Designing a minibinder against an Erysipelotrichaceae nitroreductase domain

The target is a nitroreductase domain-containing protein from Erysipelotrichaceae, and the sequence may represent just one domain of it. The site consists of two helical stretches and their adjoining loops, with a mix of hydrophobic and charged side chains.

Target: MNKEALQLIYQRRSIREFKQDQITNEQLDAVLKAGVLAPSAMNEQTPVIVAVQSQIYRDAVVELKSLGSDKDPFYGAPTIVIVFVPKRRYAALENAVAAQMNMMNAATAAGLASCWVHMPKEIFNQMEGKQLMYAWGLPDNMISVSAMAIGYQAGETPEMPERKKDYIIRV

Starting binder, a helical design of 75 residues: MDKLEETLEKVFNDKEFKKNLDPEEQIYFLVLFIRIRKKAMNGDKEEAKKVFEEFKKEFTDDYEELKEELKELVK

Predicted structure:
Amino acid sequence: MNKEALQLIYQRRSIREFKQDQITNEQLDAVLKAGVLAPSAMNEQTPVIVAVQSQIYRDAVVELKSLGSDKDPFYGAPTIVIVFVPKRRYAALENAVAAQMNMMNAATAAGLASCWVHMPKEIFNQMEGKQLMYAWGLPDNMISVSAMAIGYQAGETPEMPERKKDYIIRV
Amino acid sequence: MDKLEETLEKVFNDKEFKKNLDPEEQIYFLVLFIRIRKKAMNGDKEEAKKVFEEFKKEFTDDYEELKEELKELVK
Repeated sequence: MNKEALQLIYQRRSIREFKQDQITNEQLDAVLKAGVLAPSAMNEQTPVIVAVQSQIYRDAVVELKSLGSDKDPFYGAPTIVIVFVPKRRYAALENAVAAQMNMMNAATAAGLASCWVHMPKEIFNQMEGKQLMYAWGLPDNMISVSAMAIGYQAGETPEMPERKKDYIIRV
Repeated sequence: MDKLEETLEKVFNDKEFKKNLDPEEQIYFLVLFIRIRKKAMNGDKEEAKKVFEEFKKEFTDDYEELKEELKELVK
């Protein structure tokens, strides 16, 4: 049993404070590869993964998500990764979740911090969201379901919340 | 769809808009539009006006229908 590999999976935490320094291309490639290698229903490989590092595109995504809030919903992280799936496709949401979870574990293995950020599926159905999708070459039948903030950790690692005792049933 | 969104959609579908602005300028146009609308809708009229002045400064020619609608919004 590879205990070091298991420990990387166990120690992953949602981190909500990030340094401004951009992650390396090698680190981003490792994370994105994990997303590409995630399982999908019937191996249909329906997710499309968008990595956002350009400040202007990052600003656009922040404005789209924030809806009048002055807070950065991505906690200042210099990289945002957004998972899109085709609307009304079998198991599309499950495919996106599988890809994103695999990428979050890979981020930990690459020495990065990450945080899951929920993306309401209507967020990119707005005119502004459609323009971003067109700029990225996405068809208009795609929806976002999840995003992750990625960067170098700033601040303290939060304590793991206490786990309930009845998570597991063995038969 | 409201009238402001219809006017924005016409701008972004205009071949001259796509010809005259590179992709990053088009997104900056969009970012400023979003900020103006959000500030105005949240009651932050003075901030919306400031962003609208920036928008007019950055995109000095054309877009007059959109500019008139934004002017009414930030009034």

All structures and binding outcomes here are computed, not measured. Every swap is in the binder, and each mutant is compared with the parent, the best design so far. Initially, binder helix 3 runs from target Ile56 past Glu63 and Glu128 to the loop around Gly68, while helix 1 meets target Met127 and Gln131.

1. What follows from Phe12→Thr in helix 1 with Val31→Met in helix 3? Prediction: The pair is deleterious. In the parent, Phe12 rests on target Gln131, and Val31 on target Asp59 and Ala60. The mutant has no reliable pose. Losing the ring or crowding the small alanine could each be responsible.

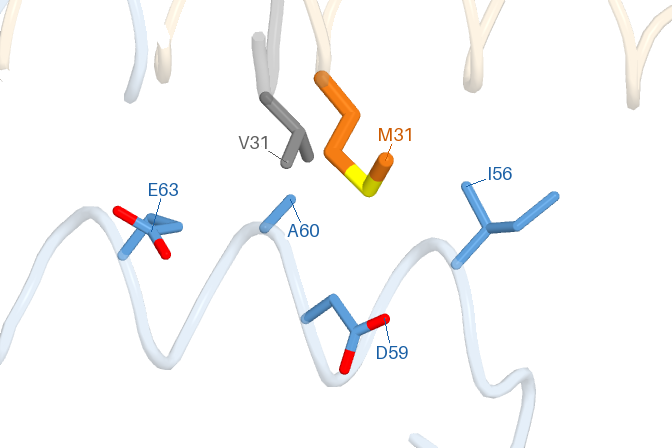
Val31→Met beside target Asp59 and Ala60, with the old side chain gray, the new one orange and target residues blue, as in all close-ups. Here and below, any dashes link polar atoms that lie close in one sampled model; a bond that most other predictions lack is treated as absent in the text.

2. How does Lys38→Thr in helix 3 fare? Prediction: It diminishes binding. Lys38 forms a salt bridge with target Glu63, hydrogen-bonds to its backbone and touches target Leu67. The mutant cannot be placed confidently, perhaps because threonine lacks both the reach and the charge.

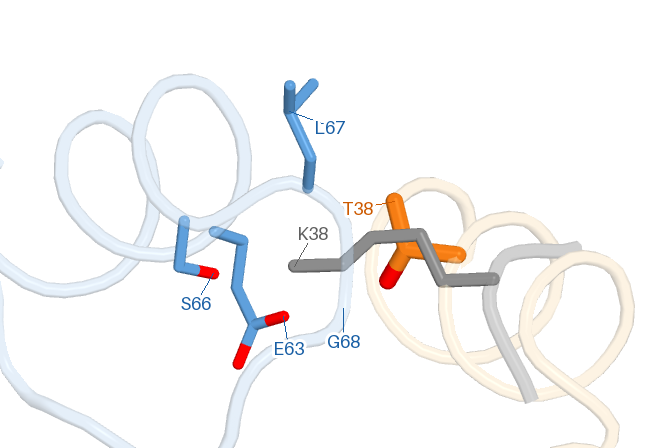
Lys38→Thr near target Glu63 and Leu67.

3. What does Leu30→Tyr do in helix 3? Prediction: The mutant is a poorer binder. Leu30 lies against target Glu128, and no dependable arrangement emerges with tyrosine. A rigid, hydroxyl-bearing ring may not fit the space leucine fills.

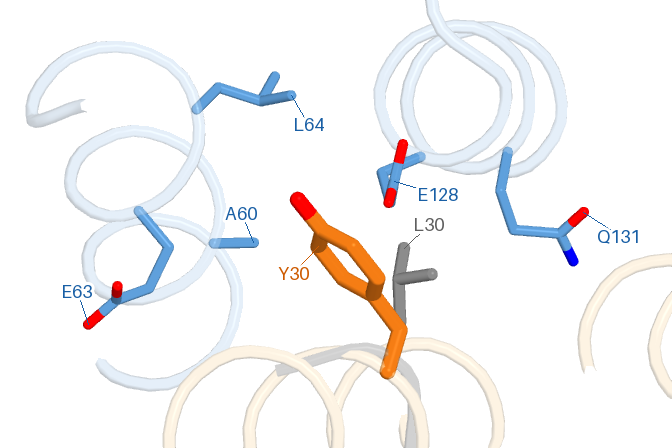
Leu30→Tyr near target Glu128 and Gln131.

4. What is the effect of Arg37→Ile in helix 3? Prediction: The calculation disfavors it. Isoleucine cannot reproduce the salt bridge between Arg37 and target Glu128, which probably explains why the binding mode becomes uncertain.

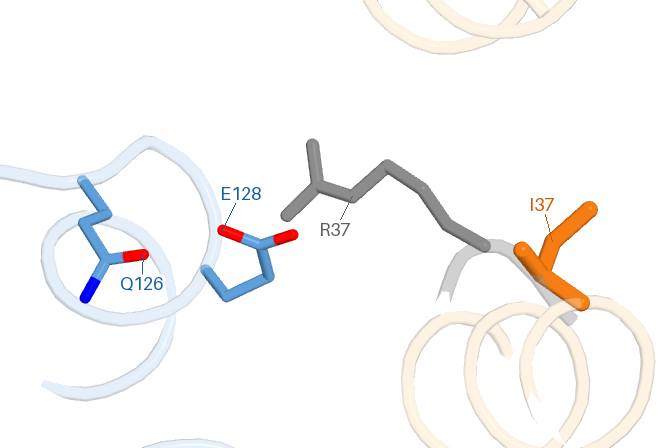
Arg37→Ile beside target Gln126 and Glu128.

5. How does Glu24→Gln, early in helix 3, compare? Prediction: It comes out behind. Glu24 leans on target Ile56, and glutamine is nearly the same size but uncharged. The pose nevertheless becomes unreliable, which that contact does not explain.

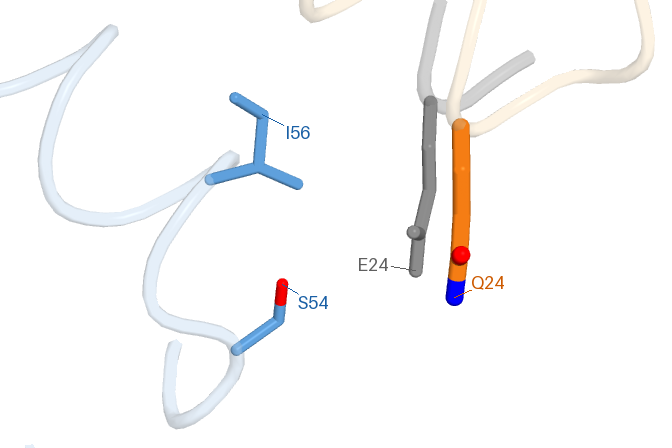
Glu24→Gln beside target Ser54 and Ile56.

6. What happens with Phe33→Asp and Lys38→Phe, both in helix 3? Prediction: Together they diminish binding. Phe33 only grazes target Glu128, but aspartate would bring a like charge near it. Phenylalanine at 38, like threonine, cannot keep lysine's bonds to target Glu63. With no trustworthy pose, either remains a plausible cause.

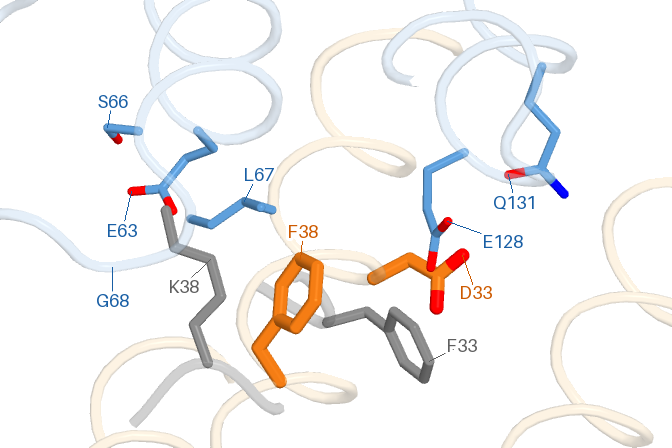
Phe33→Asp and Lys38→Phe near target Glu128, Glu63 and Leu67.

7. Where do Glu24→Val and Ile27→Met in helix 3 leave the design? Prediction: It falls behind the parent. Glu24 touches target Ile56, and Ile27 nestles against target Ile56, Tyr57 and Leu132. Both replacements are hydrophobic, yet the mutant finds no convincing placement, suggesting that greasiness alone is insufficient here.

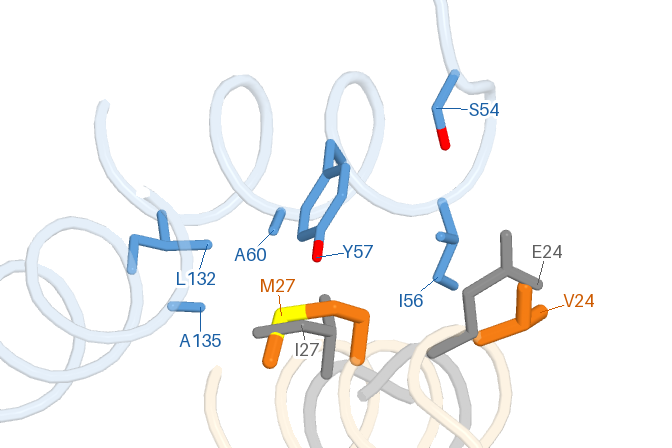
Glu24→Val and Ile27→Met near target Ile56, Tyr57 and Leu132.

8. What comes of Val51→Ile in helix 4? Prediction: The swap is beneficial. Neither residue makes lasting contact with the target. Elsewhere, binder Ile27 and Leu30 now reach target Gln131, and Lys38 gains a salt bridge to target Asp70. The extra methyl group may adjust how the binder's helices sit together. This mutant becomes the parent.

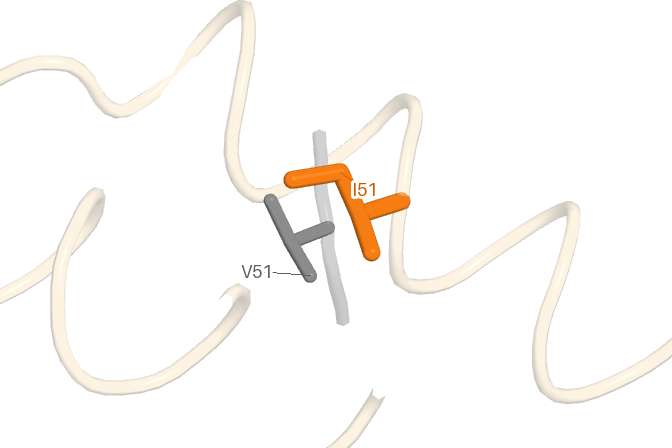
Val51→Ile, with no target residue close enough to draw.

9. What do Ile34→Phe and Arg35→Ala do in helix 3? Prediction: They are strongly deleterious. Ile34 sits between target Glu63 and Glu128, while Arg35 in this parent forms salt bridges with target Asp59 and Glu63. No credible pose remains. Crowding by the ring and loss of the positive charge could both contribute.

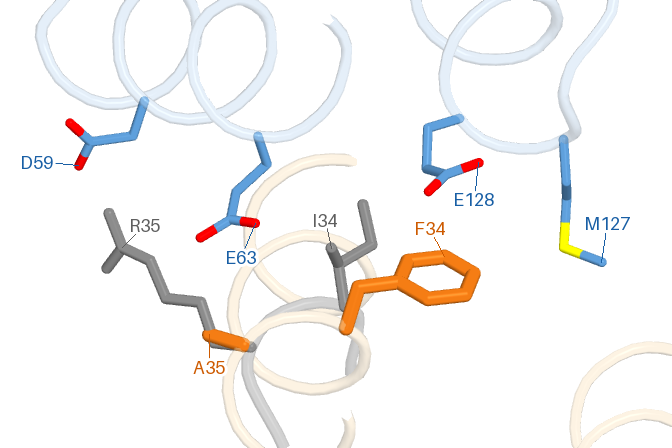
Ile34→Phe and Arg35→Ala among target Asp59, Glu63 and Glu128.

10. How is Phe12→Gln in helix 1 received? Prediction: The mutant is a much poorer binder. Phe12 covers target Met127 and Gln131, and with glutamine the placement is uncertain. Alongside the earlier threonine mutant, this suggests a need for a large hydrophobic side chain.

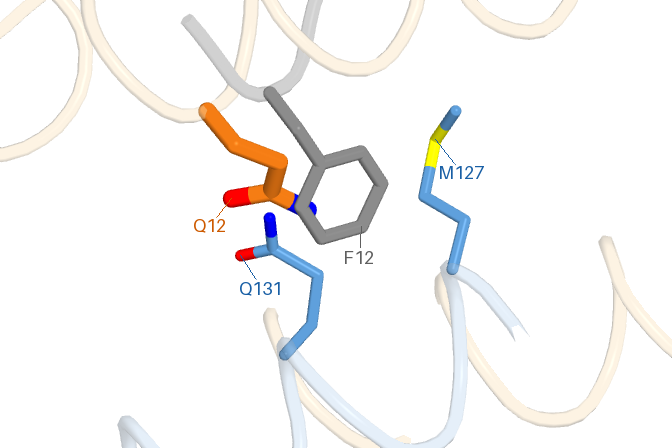
Phe12→Gln beside target Met127 and Gln131.

11. What results from Val31→Ser with Arg35→Val in helix 3? Prediction: The pair is disfavored. The binder shifts, so that Ser31 meets target Ile56 and Tyr57, while Val35 touches Ile56 and takes over Val31's partners, Asp59 and Ala60. Arg35's salt bridges vanish, and binder Glu24 and Ile27 leave target Ile56. New contacts with target Met127, Tyr134 and Trp136 apparently do not compensate.

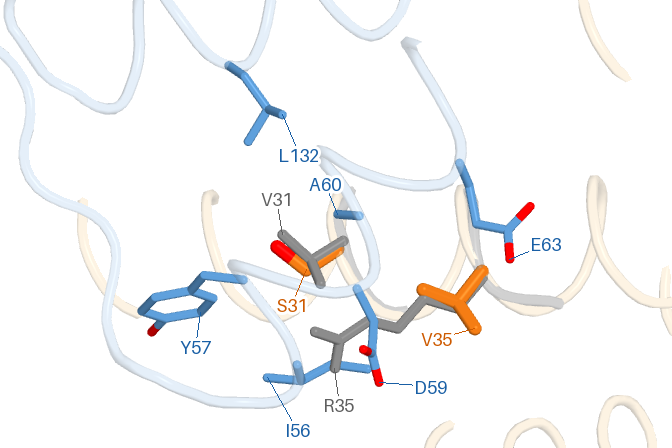
Val31→Ser and Arg35→Val near target Ile56, Asp59 and Ala60, with the old binder laid onto the new pose.

12. What does Glu58→Leu in helix 4 bring? Prediction: It diminishes binding. Position 58 has no stable contact with the target before or after, yet binder Ile27 and Leu30 lose touch with target Gln131. The effect seems indirect, and the contacts do not reveal its origin.

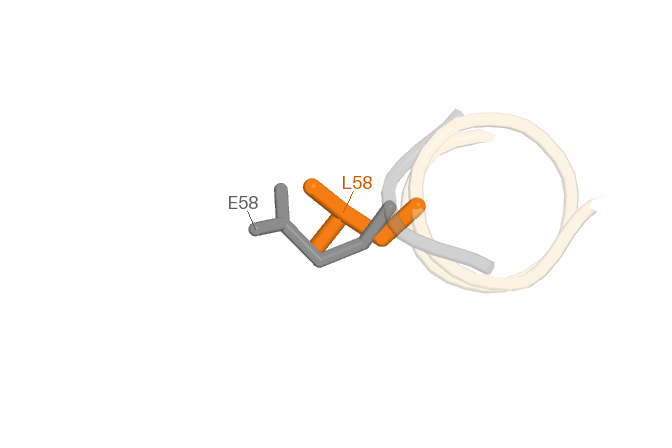
Glu58→Leu, with no target residue within drawing range.

13. How do Phe29→Ile in helix 3 and Asp44→Tyr in the following loop perform? Prediction: They boost binding greatly. Position 29 stays out of the interface. Asp44 had no steady partner, but Tyr44 lies on target Gly68 and Ser69, where exposed backbone can suit a flat ring. Binder Leu4 and Glu5 gain target Met127, and Glu5 pairs with target Lys130. Meanwhile, Phe12 leaves target Met127, and Ile27 leaves target Gln131 and Leu132. Neither swap is tested alone, so the credit is shared, and both join Ile51 in the new parent.

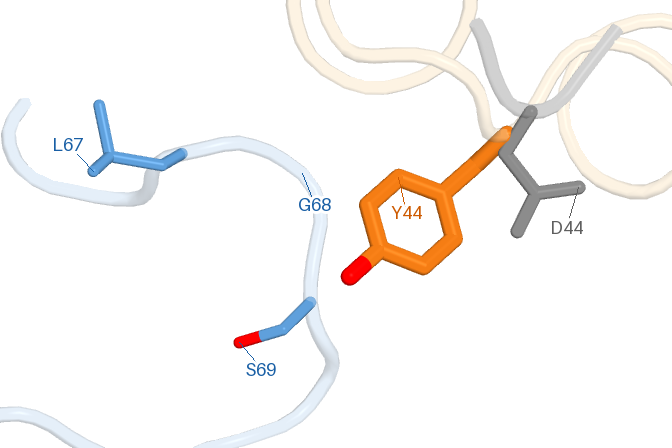
Asp44→Tyr beside target Gly68 and Ser69, with the old binder laid onto the new pose.

14. What is the consequence of Ile27→Glu in helix 3? Prediction: The mutant comes out far behind. Ile27 presses against target Ile56 and Tyr57, and with glutamate no pose is dependable. Burying a charge on this hydrophobic patch is probably costly.

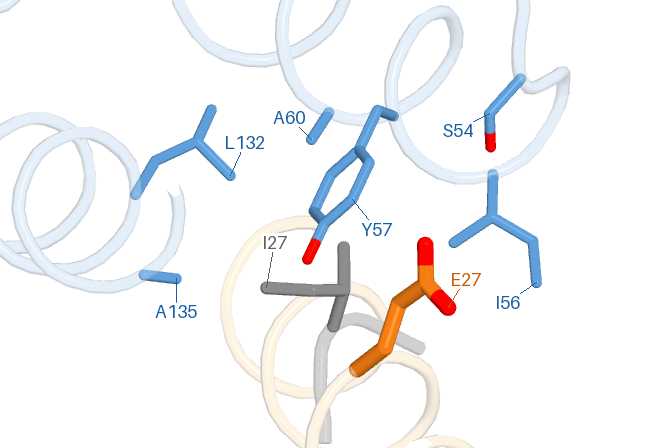
Ile27→Glu near target Ile56 and Tyr57.

15. How do Pro23→Lys and Ile27→Val in helix 3 turn out? Prediction: The combination is deleterious. Lys23 skims target Tyr57, as proline did, and also Ala135. Val27 keeps target Ile56 and Tyr57. Valine may fill the space less well, but such similar contacts leave the cause unclear.

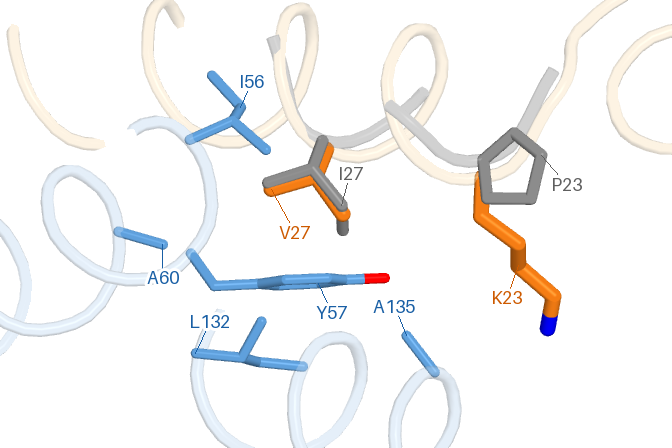
Pro23→Lys and Ile27→Val near target Ile56, Tyr57 and Ala135.

16. What about Glu24→Asp with Arg35→Glu in helix 3? Prediction: The calculation strongly disfavors them. Aspartate shortens the side chain that touches target Ile56, and glutamate puts a like charge where Arg35 paired with target Glu63. The binder has no secure placement. Repulsion is a likely factor, though the swaps are not separated.

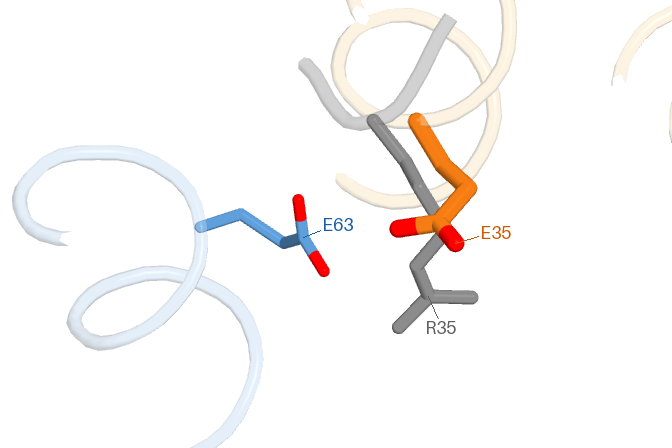
Arg35→Glu beside target Glu63.

17. What follows from Asn13→Asp in helix 1 and Glu47→Lys in helix 4? Prediction: The mutant is a poorer binder. Lys47 replaces an acid near target Asp70 and forms a salt bridge with it, while Asp13 drops asparagine's faint contact with target Gln131. Binder Glu9, Pro23 and Glu24 gain contacts, but Leu4, Glu5 and Leu8 lose theirs with target Met127, Lys130 and Glu128, respectively. Those helix 1 losses may outweigh the new charge pair.

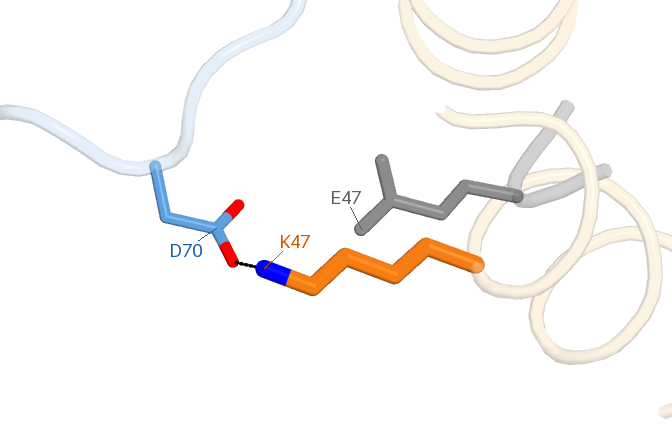
Glu47→Lys beside target Asp70.

18. What do Phe33→Tyr and Ile34→Val in helix 3 produce? Prediction: They sharply diminish binding. Phe33 now rests on target Met127 and Glu128, but Tyr33 holds neither. Val34 keeps target Glu63 and Glu128 while losing Leu64. Binder Leu4 and Glu5 also let go of the target, although Pro23 and Glu24 gain contacts. An added hydroxyl and a missing methyl may together disturb a close fit.

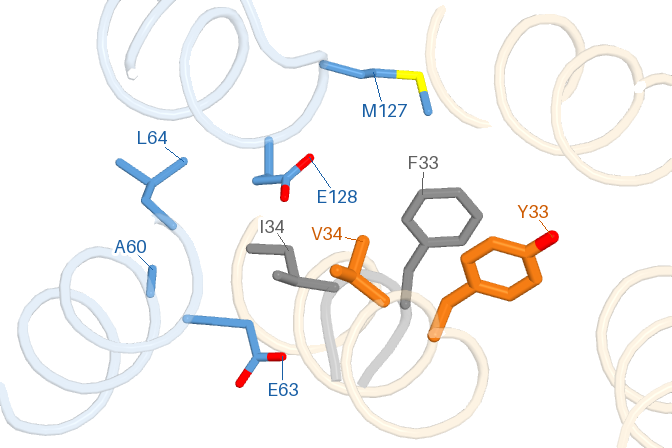
Phe33→Tyr and Ile34→Val near target Leu64, Met127 and Glu128.

The best design overall is mutant 13, carrying Phe29→Ile, Asp44→Tyr and Val51→Ile. It is a far better predicted binder than the start, with a confidently modelled interface.

Final binder: MDKLEETLEKVFNDKEFKKNLDPEEQIYILVLFIRIRKKAMNGYKEEAKKIFEEFKKEFTDDYEELKEELKELVK

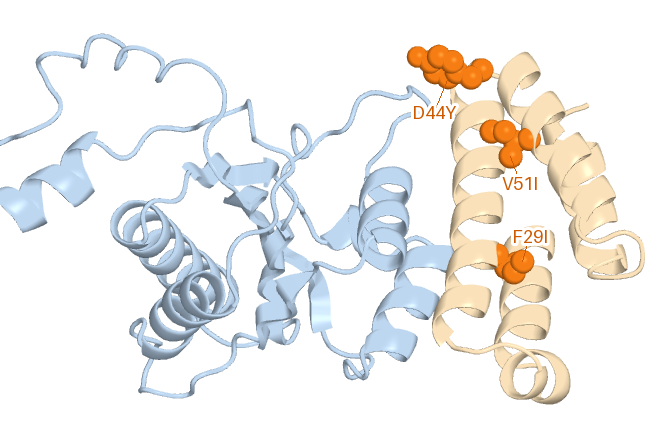
The final complex, with the target pale blue, the binder pale orange and side chains that differ from the start as orange spheres.

The predictions favor a closely fitted hydrophobic face on binder helix 3: Ile27 on target Ile56 and Tyr57, Leu30 on Glu128 and Gln131, Val31 on Asp59 and Ala60, Phe33 on Met127 and Glu128, and Ile34 on Glu63, Leu64 and Glu128. They also favor long, positive side chains alongside it. Binder Arg35 and Arg37 pair with target Glu63 and Glu128, and Lys38 ends up hydrogen-bonding to target Gln126 and the backbone of Leu64 and Ser66.

At the edges, the favored design keeps binder Glu24 by target Ile56 and Phe12 on target Gln131, holds helix 1 against target Met127 and Lys130, and lays Tyr44 over target Gly68 and Ser69. Away from the target, it has Ile51 and retains Glu58.

The calculations advise against charge at binder position 27, polar replacements for Phe12, tyrosine at 30 and removing the positive charge at 37 or 38. Mutants that replace Arg35 or resize Val31 or Ile34 are disfavored too, though those swaps appear only in combination.